Interviewer: A cysteine sits on one of the strands that form this site, with an acidic helix completing the surface. The target is a bacterial NUDIX hydrolase, and the binder is a nanobody, numbered sequentially along its chain.

The target sequence is: MTNEILHNEKYLQLKAYVRENGTKWVYAHRPNAKDIAVIVPVVKKEDGEYVLFLITKRPPIFSENRAKYCLELPAGLVGDVNKDEDILEAIKRELAEESGYIADKIKICSKKVSSSAGMTSETSTIALACIDGLKEHKEPTDNDGGVICQRKLVKKEDVFEFIKDFELQGNAIGAQTLSGLFYYFFGK

The starting nanobody is: EVQLVESGGGLVQPGGSLRLSCAASGFTFKFYEMSWVRQAPGKGLEWVSYIESYKDTTNYADSVKGRFTISRDNSKNTLYLQMNSLRAEDTASYYCAREAYYDTGADVWGQGTLVTVSS

Folding the sequences together gives this model.
Amino acid sequence: MTNEILHNEKYLQLKAYVRENGTKWVYAHRPNAKDIAVIVPVVKKEDGEYVLFLITKRPPIFSENRAKYCLELPAGLVGDVNKDEDILEAIKRELAEESGYIADKIKICSKKVSSSAGMTSETSTIALACIDGLKEHKEPTDNDGGVICQRKLVKKEDVFEFIKDFELQGNAIGAQTLSGLFYYFFGK
Amino acid sequence: EVQLVESGGGLVQPGGSLRLSCAASGFTFKFYEMSWVRQAPGKGLEWVSYIESYKDTTNYADSVKGRFTISRDNSKNTLYLQMNSLRAEDTASYYCAREAYYDTGADVWGQGTLVTVSS
Repeated sequence: MTNEILHNEKYLQLKAYVRENGTKWVYAHRPNAKDIAVIVPVVKKEDGEYVLFLITKRPPIFSENRAKYCLELPAGLVGDVNKDEDILEAIKRELAEESGYIADKIKICSKKVSSSAGMTSETSTIALACIDGLKEHKEPTDNDGGVICQRKLVKKEDVFEFIKDFELQGNAIGAQTLSGLFYYFFGK
Repeated sequence: EVQLVESGGGLVQPGGSLRLSCAASGFTFKFYEMSWVRQAPGKGLEWVSYIESYKDTTNYADSVKGRFTISRDNSKNTLYLQMNSLRAEDTASYYCAREAYYDTGADVWGQGTLVTVSS
């Protein structure tokens, strides 16, 4: 098997997996990062648990699908954690930068969750972050270049209703948001 | 249909108190940030106060900080404004407003309730 680069941009490649019969599977590839961490921030308060979501603007999603906003979880690119950095430290850093929350505990739920296997080689690590909402936390330092419009806490029992309300307004839900919520509600 | 209906306005003397209510219907109230906005006679709109969906954060205009308290009861779909130590300059029509998810703009407004602070 061989992989050809069809077009090369600084942060994204268009590649083809070339089959033995010469037919090609064309896909998008990130050349500089081996994984993405998607973080489910679970904020514990006196009246229960809350999930932190990001409300974002994604120009391609708007231009092609007319969804003005997307519902996402905090996420970031992690390098080769075996070389430079423990994955848990990378997850804590990304969470703190995008949300200001400092997690007490990180649980890795799954390491190879594909996003859109027909079009991209991307997989993500899904992690739960346990956060004590009664502790002092910091302000976020990263709005991802204006992509993050709002940070929204939603009570655990309201999450599904919130997602439906958000969709009824014509907005999109990130696939990895749903993947993360699966592990929060049903994982062990 | 989405509606916001204010009540509780009236005539009050300086130093007095009033509690405004805003009844919400036609949408899932608990998911929306809410504001109070006022308009004094012959003046423009002035933002008064803001409250997050689950009461985590409240914020106030400097002109009312320490005197007004915004609150909400998500089980009753009702927004409140407790106004204490009222002054003549608080005389205005008070509007309940639903904030859009992402920005500074309100997308639904009530019809307002008049507060007159006068001797």

How do they meet?

Designer: Every structure and effect here comes from computation, not experiment. CDR1 lies against the target helix carrying D158, E161 and D165. CDR2 meets the stretch from K152 to K155, and CDR3 reaches I55, F166 and that cysteine, C149.

Interviewer: How does the first trial, F31L/S53N/Y101S, change binding?

Designer: It erodes predicted binding, and no reliable pose emerges. Originally, binder F31 rests on the target helix, S53 hydrogen-bonds to target K152, and Y101 covers target I55 and F166. Removing two aromatic rings probably costs packing, though the mutations can't be judged separately. The start remains the working design.

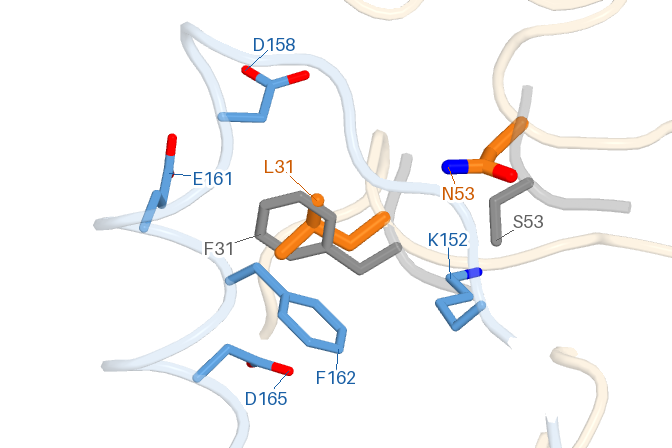
F31L and S53N near target K152, D158 and F162, with old side chains gray, new ones orange and target residues blue. In every panel, a dashed line is a polar contact in that particular model; the text goes by what most predictions agree on, which may be fewer bonds.

Interviewer: Before I put T28I/E33D/Y102E on the order sheet, does it hurt binding?

Designer: No, it's predicted to help, and all three carry forward. In CDR3, Y102 only leans on target C149, whereas glutamate adds salt bridges to the loop lysines K57 and K68 and a hydrogen bond to Y69. In CDR1, I28 settles against target E161 and D165, which threonine merely grazes. Those gains plausibly outweigh the shorter D33 losing its bonds to target Q150 and K152.

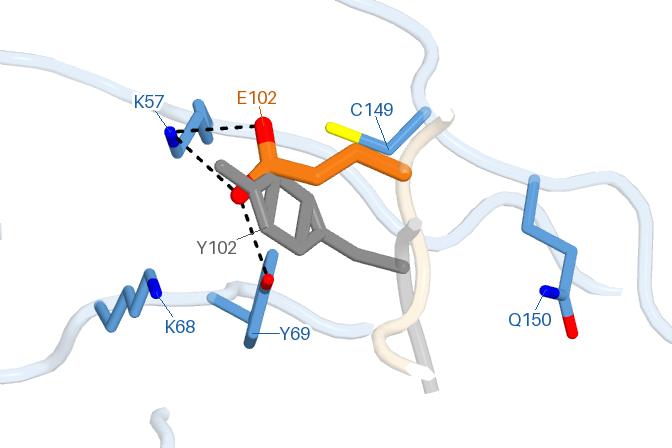
Y102E beside target K57, K68, Y69 and C149.

Interviewer: Does K30Y/Y32S/R98F hurt binding?

Designer: Yes, the prediction is far worse, with no dependable pose. In the working design, K30 pairs with target D158 and E161, Y32 hydrogen-bonds to D165, and R98 to Q169. Stripping two positive charges and a tyrosine from beside an acidic helix is the likely problem.

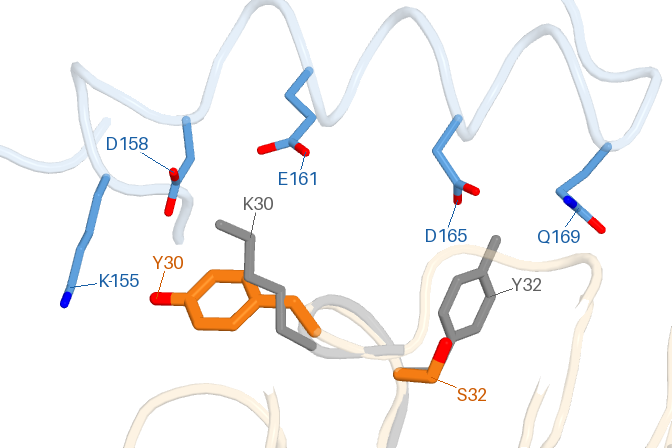
K30Y and Y32S, laid onto the earlier pose, near target D158, E161 and D165.

Interviewer: Briefly, what does D33K/D103G do?

Designer: It boosts predicted binding, so both join the working design. Binder D33 only brushes target K152, and K33 makes no lasting contact. Position 103 makes none before or after. This model even loses E102's salt bridge to target K68, so the contacts don't explain the gain.

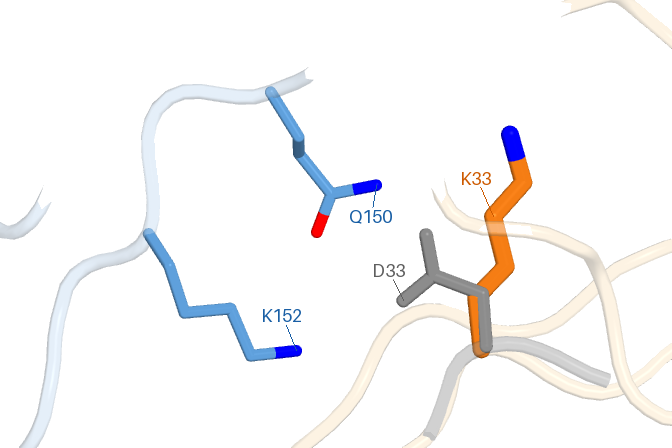
D33K near target Q150 and K152.

Interviewer: Would ordering G26T/I28H/S53Q cost me binding?

Designer: Yes, predicted binding suffers. H28 keeps the isoleucine's contacts and adds a hydrogen bond to target E161. But T26 loses glycine's backbone bond to target Q169, and Q53 loses serine's bond to K152. Small residues may fit these spots better.

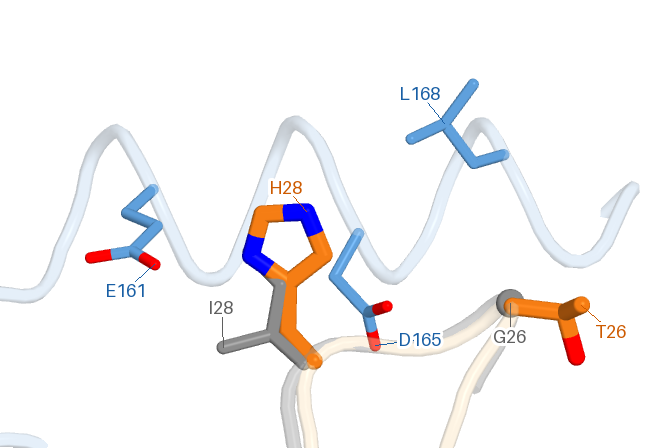
I28H and G26T near target E161, D165 and L168.

Interviewer: Does D56M/E102Y weaken binding?

Designer: Yes, severely in the prediction. Position 56 in CDR2 has no steady contact either way. Y102 lies against target Y69 but gives up glutamate's hydrogen bond to it and the salt bridge to K57. CDR1 also loses backbone bonds to the helix. The missing charge pair is a reasonable suspect.

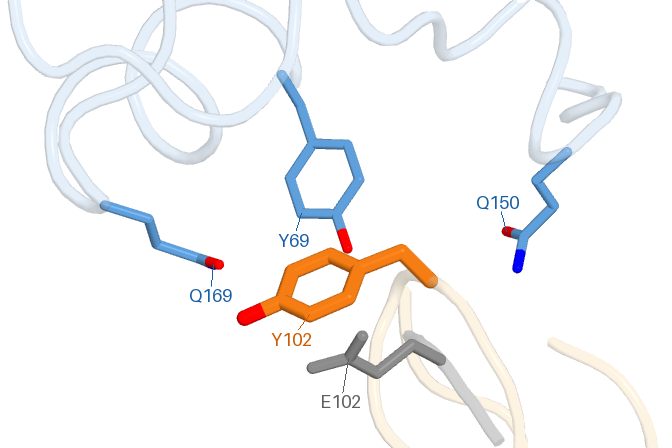
E102Y, with the old binder laid onto the new pose, near target Y69, Q150 and Q169.

Interviewer: How does A100S/Y101F change binding?

Designer: It improves predicted binding, and both mutations stay. Position 100 skims target Q150 before and after. Like the tyrosine, F101 packs against target I55, Y69 and F166 and bonds to Q150 through its backbone. That greasy patch may prefer a ring without a hydroxyl, but the unchanged contacts can't settle it.

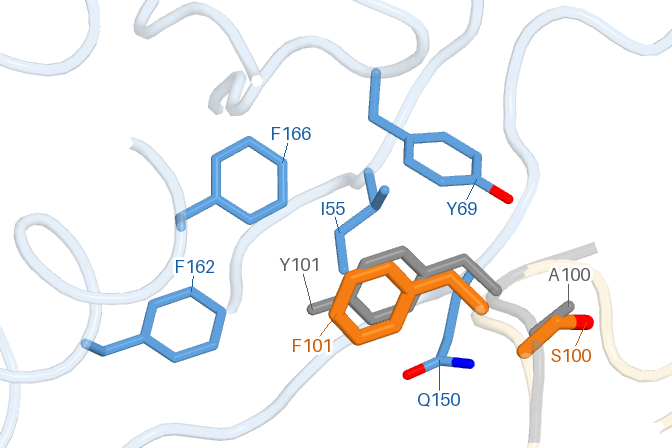
Y101F and A100S near target I55, Y69, Q150 and F166.

Interviewer: Before I order Y32K/F101M, does it hurt?

Designer: Yes, it's modelled as worse. M101 keeps the phenylalanine's partners, but K32 loses the tyrosine's packing and hydrogen bond with target D165. Bonds from binder G26, I28 and R98 to the helix go too. Apparently a positive charge alone doesn't replace that tyrosine, although M101 may share the blame.

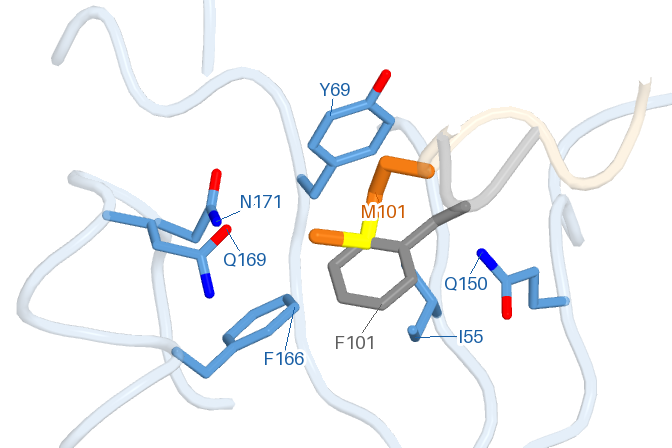
F101M against target I55, Y69 and F166.

Interviewer: Does D56M/E102Y hurt on the present working design?

Designer: Yes, predicted binding again falls sharply. M56 now reaches target Y50, and Y102 lies against K57 and C149. But glutamate's hydrogen bond to target Y69 is gone, as are its salt bridges to K57 and K68, both present in the working design. The added hydrophobic contact seems a poor trade.

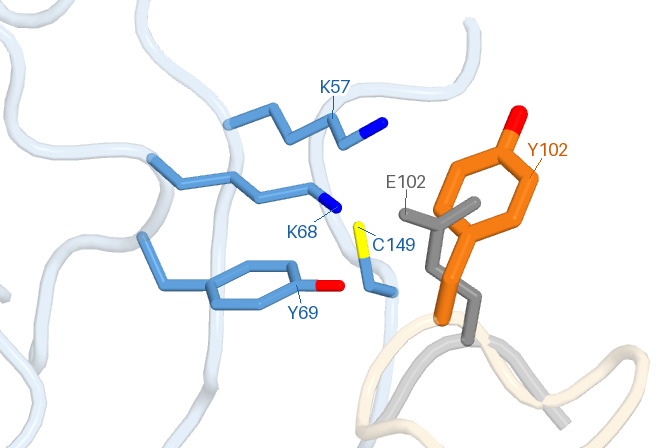
E102Y beside target K57, K68, Y69 and C149.

Interviewer: What does K33D/D56M/E102Y do to binding?

Designer: It erodes predicted binding heavily. D33 forms a salt bridge with target K152 that lysine can't, and M56 packs against Y50 and L153. Meanwhile Y102 hardly reaches the target, and F101 loses its backbone bond to target Q150. Restoring the aspartate doesn't rescue the other two mutations.

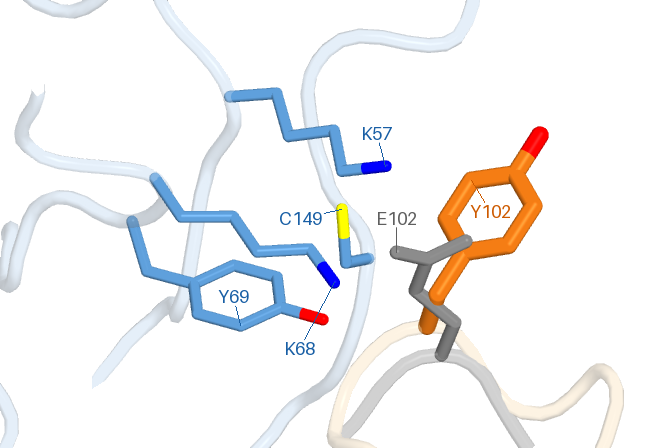
E102Y with target K57, K68, Y69 and C149.

Interviewer: If K55G/F101L/E102Y goes on the order sheet, does binding suffer?

Designer: No, the prediction is essentially neutral, and the working design stands. Binder position 55 has no steady contact either way, but the pose shifts. L101 moves to target F162, while Y102 takes over the I55, Y69 and F166 patch and hydrogen-bonds to Q169 and N171. Binder D56 also pairs with target K45. This rearrangement may offset the lost glutamate contacts, so an acid at 102 isn't an absolute requirement.

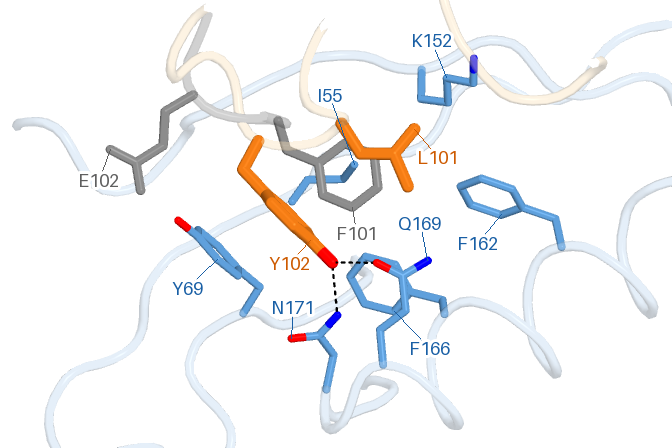
E102Y and F101L near target I55, Y69, F162 and F166.

Interviewer: Does G26Y/E102M hurt binding?

Designer: Yes, it's computed to be much worse. M102 keeps glutamate's packing against target K57, Y69 and C149, without the salt bridges or hydrogen bond. That suggests filling the space isn't enough, but Y26 also loses the backbone bond to target Q169, so either could be responsible.

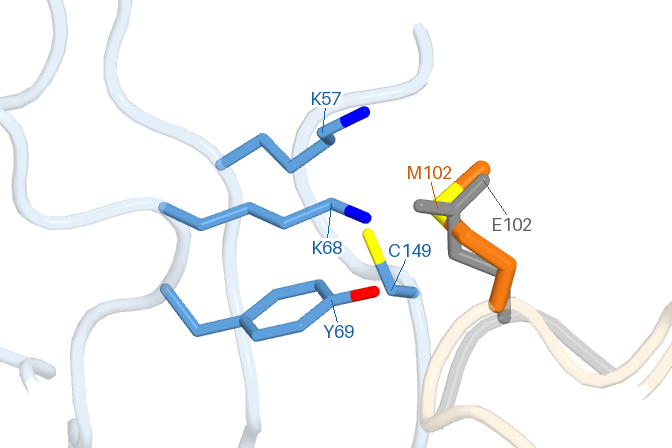
E102M beside target K57, K68, Y69 and C149.

Interviewer: In short, how does K30H/E102I affect binding?

Designer: Predicted binding drops steeply, and no convincing pose forms. Binder K30 normally pairs with target D158 and E161, and E102 with K57 and K68. A mostly neutral histidine and a hydrophobic isoleucine would probably undo charge pairing at both places.

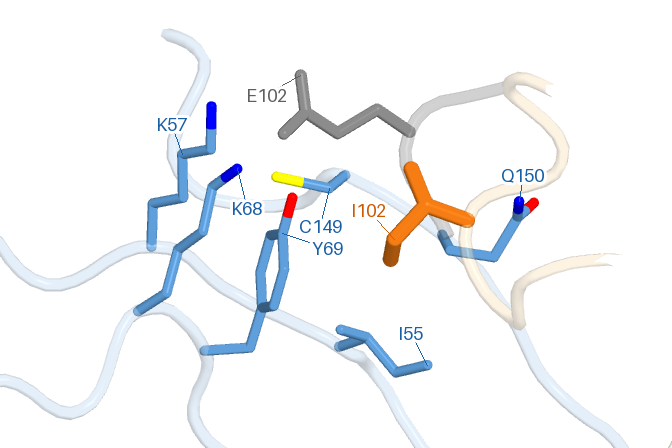
E102I near target K57, K68 and Y69.

Interviewer: Before I order F31R/F101M, should I expect damage?

Designer: Yes, a large predicted loss, with no trustworthy pose. Binder F31 packs against target D158, E161 and F162 and bonds to K152 through its backbone, while F101 covers the hydrophobic patch. Arginine might seem suited to those acids, but the spot may need a flat, nonpolar ring. F101M confounds that reading.

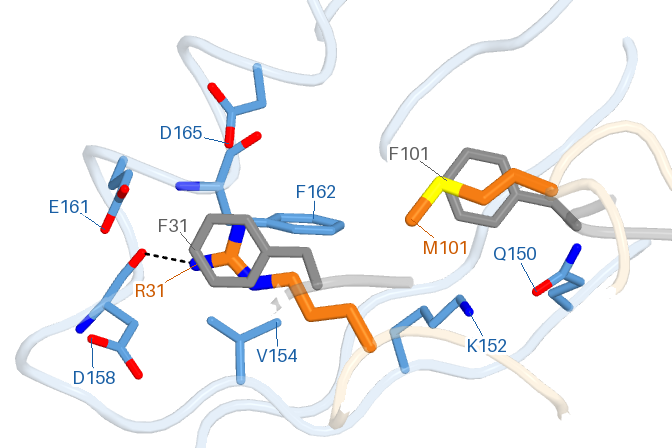
F31R and F101M near target K152, D158, E161 and F162.

Interviewer: Does F27V/Y32G/Y54F hurt?

Designer: Yes, the prediction is far worse and the pose unresolved. Binder F27 scarcely meets the target, though it may support CDR1's shape. Glycine removes the ring that rests on target D165. Y54 packs along target V154, K155 and D158, hydrogen-bonding to D158 and the K155 backbone, and phenylalanine lacks its hydroxyl. Any of these could contribute.

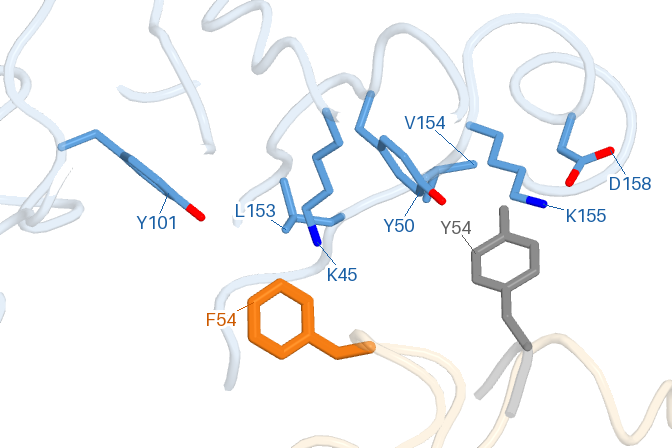
Y54F, laid onto the earlier pose, near target V154, K155 and D158.

Interviewer: How does I28S/Y32H change things?

Designer: It greatly erodes predicted binding. S28 keeps the backbone bond to target D165 but loses isoleucine's packing on E161. H32 keeps a hydrogen bond to D165 without tyrosine's packing, and G26 lets go of target Q169. The helix seems to need covering as well as hydrogen bonds.

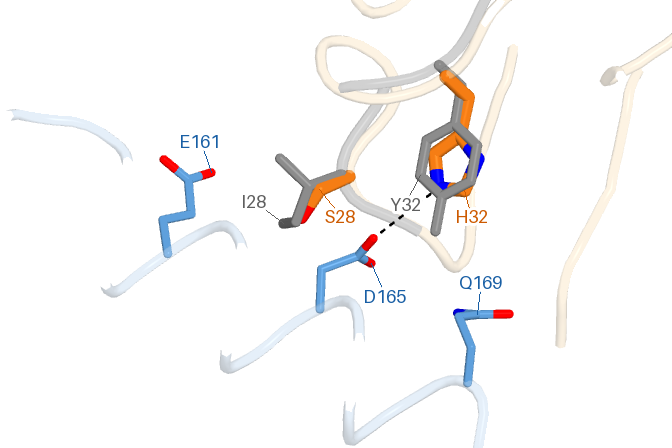
I28S and Y32H near target E161, D165 and Q169.

Interviewer: Would Y32R/Y54K be a harmful order?

Designer: Yes, predicted binding suffers badly. R32 finds no stable partner in place of target D165, and K54 only grazes the strand, losing tyrosine's packing and hydrogen bonds at target K155 and D158. Despite the nearby acids, neither forms a salt bridge, perhaps because flexible chains don't sit where the rings do.

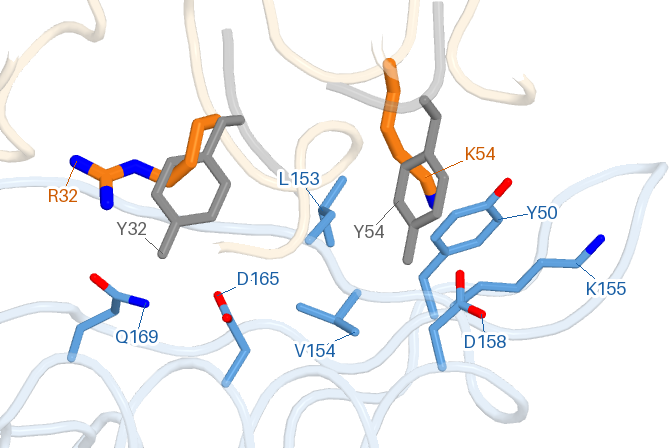
Y54K and Y32R near target K155, D158 and D165.

Interviewer: Does I28A/Y32W hurt binding?

Designer: Yes, it's predicted to be worse. A28 holds onto target D165 but no longer covers E161. W32 keeps a hydrogen bond to D165, with its packing moved to Q169, and G26's bond to that glutamine disappears. Tryptophan may be a partial substitute, though the milder loss than with I28S/Y32H could also reflect alanine.

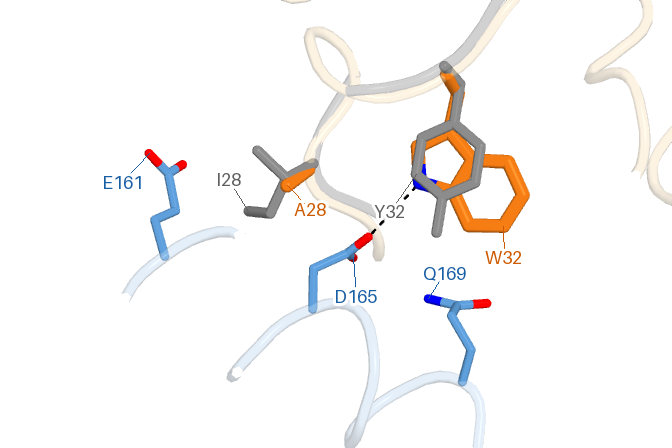
I28A and Y32W near target E161, D165 and Q169.

Interviewer: Which design comes out best overall?

Designer: The working design reached with A100S/Y101F, which carries T28I/E33K/A100S/Y101F/Y102E/D103G relative to the start. Its predicted binding is far better, and its modelled interface is moderately confident.

Its sequence is: EVQLVESGGGLVQPGGSLRLSCAASGFIFKFYKMSWVRQAPGKGLEWVSYIESYKDTTNYADSVKGRFTISRDNSKNTLYLQMNSLRAEDTASYYCARESFEGTGADVWGQGTLVTVSS

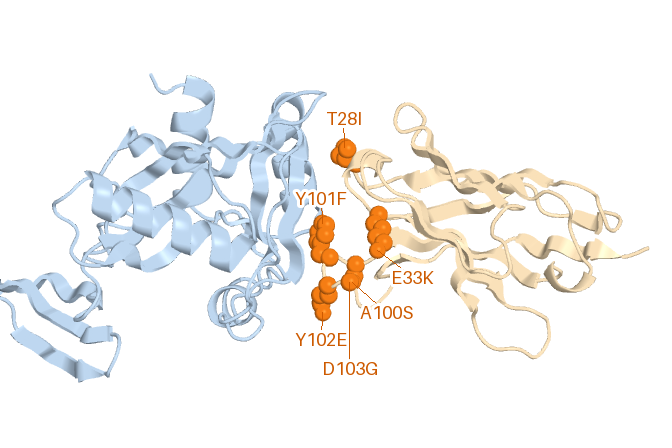
The final complex, with the target pale blue, the binder pale orange and side chains that differ from the start as orange spheres.

Interviewer: So what does this target want from a binder?

Designer: No mutation appears alone, so these preferences are inferred from combinations. Along the target helix, the predictions favor glycine at binder position 26, isoleucine at 28, lysine at 30 to pair with D158 and E161, phenylalanine at 31, tyrosine at 32 against D165, and arginine at 98 for Q169. In CDR2, they favor a small serine at 53 for target K152, and tyrosine at 54 to pack and hydrogen-bond around K155 and D158.

In CDR3, they favor phenylalanine at 101 on target I55, Y69 and F166, and glutamate at 102 facing K57 and K68. K33, S100 and G103 come with predicted gains that the contacts don't explain.

The predictions argue against shrinking 28, trading the rings at 31, 32 and 54 for small or positively charged residues, and removing the charge at 30 or 102. Losing that glutamate only breaks even when the pose shifts and a tyrosine at 102 takes over the hydrophobic patch.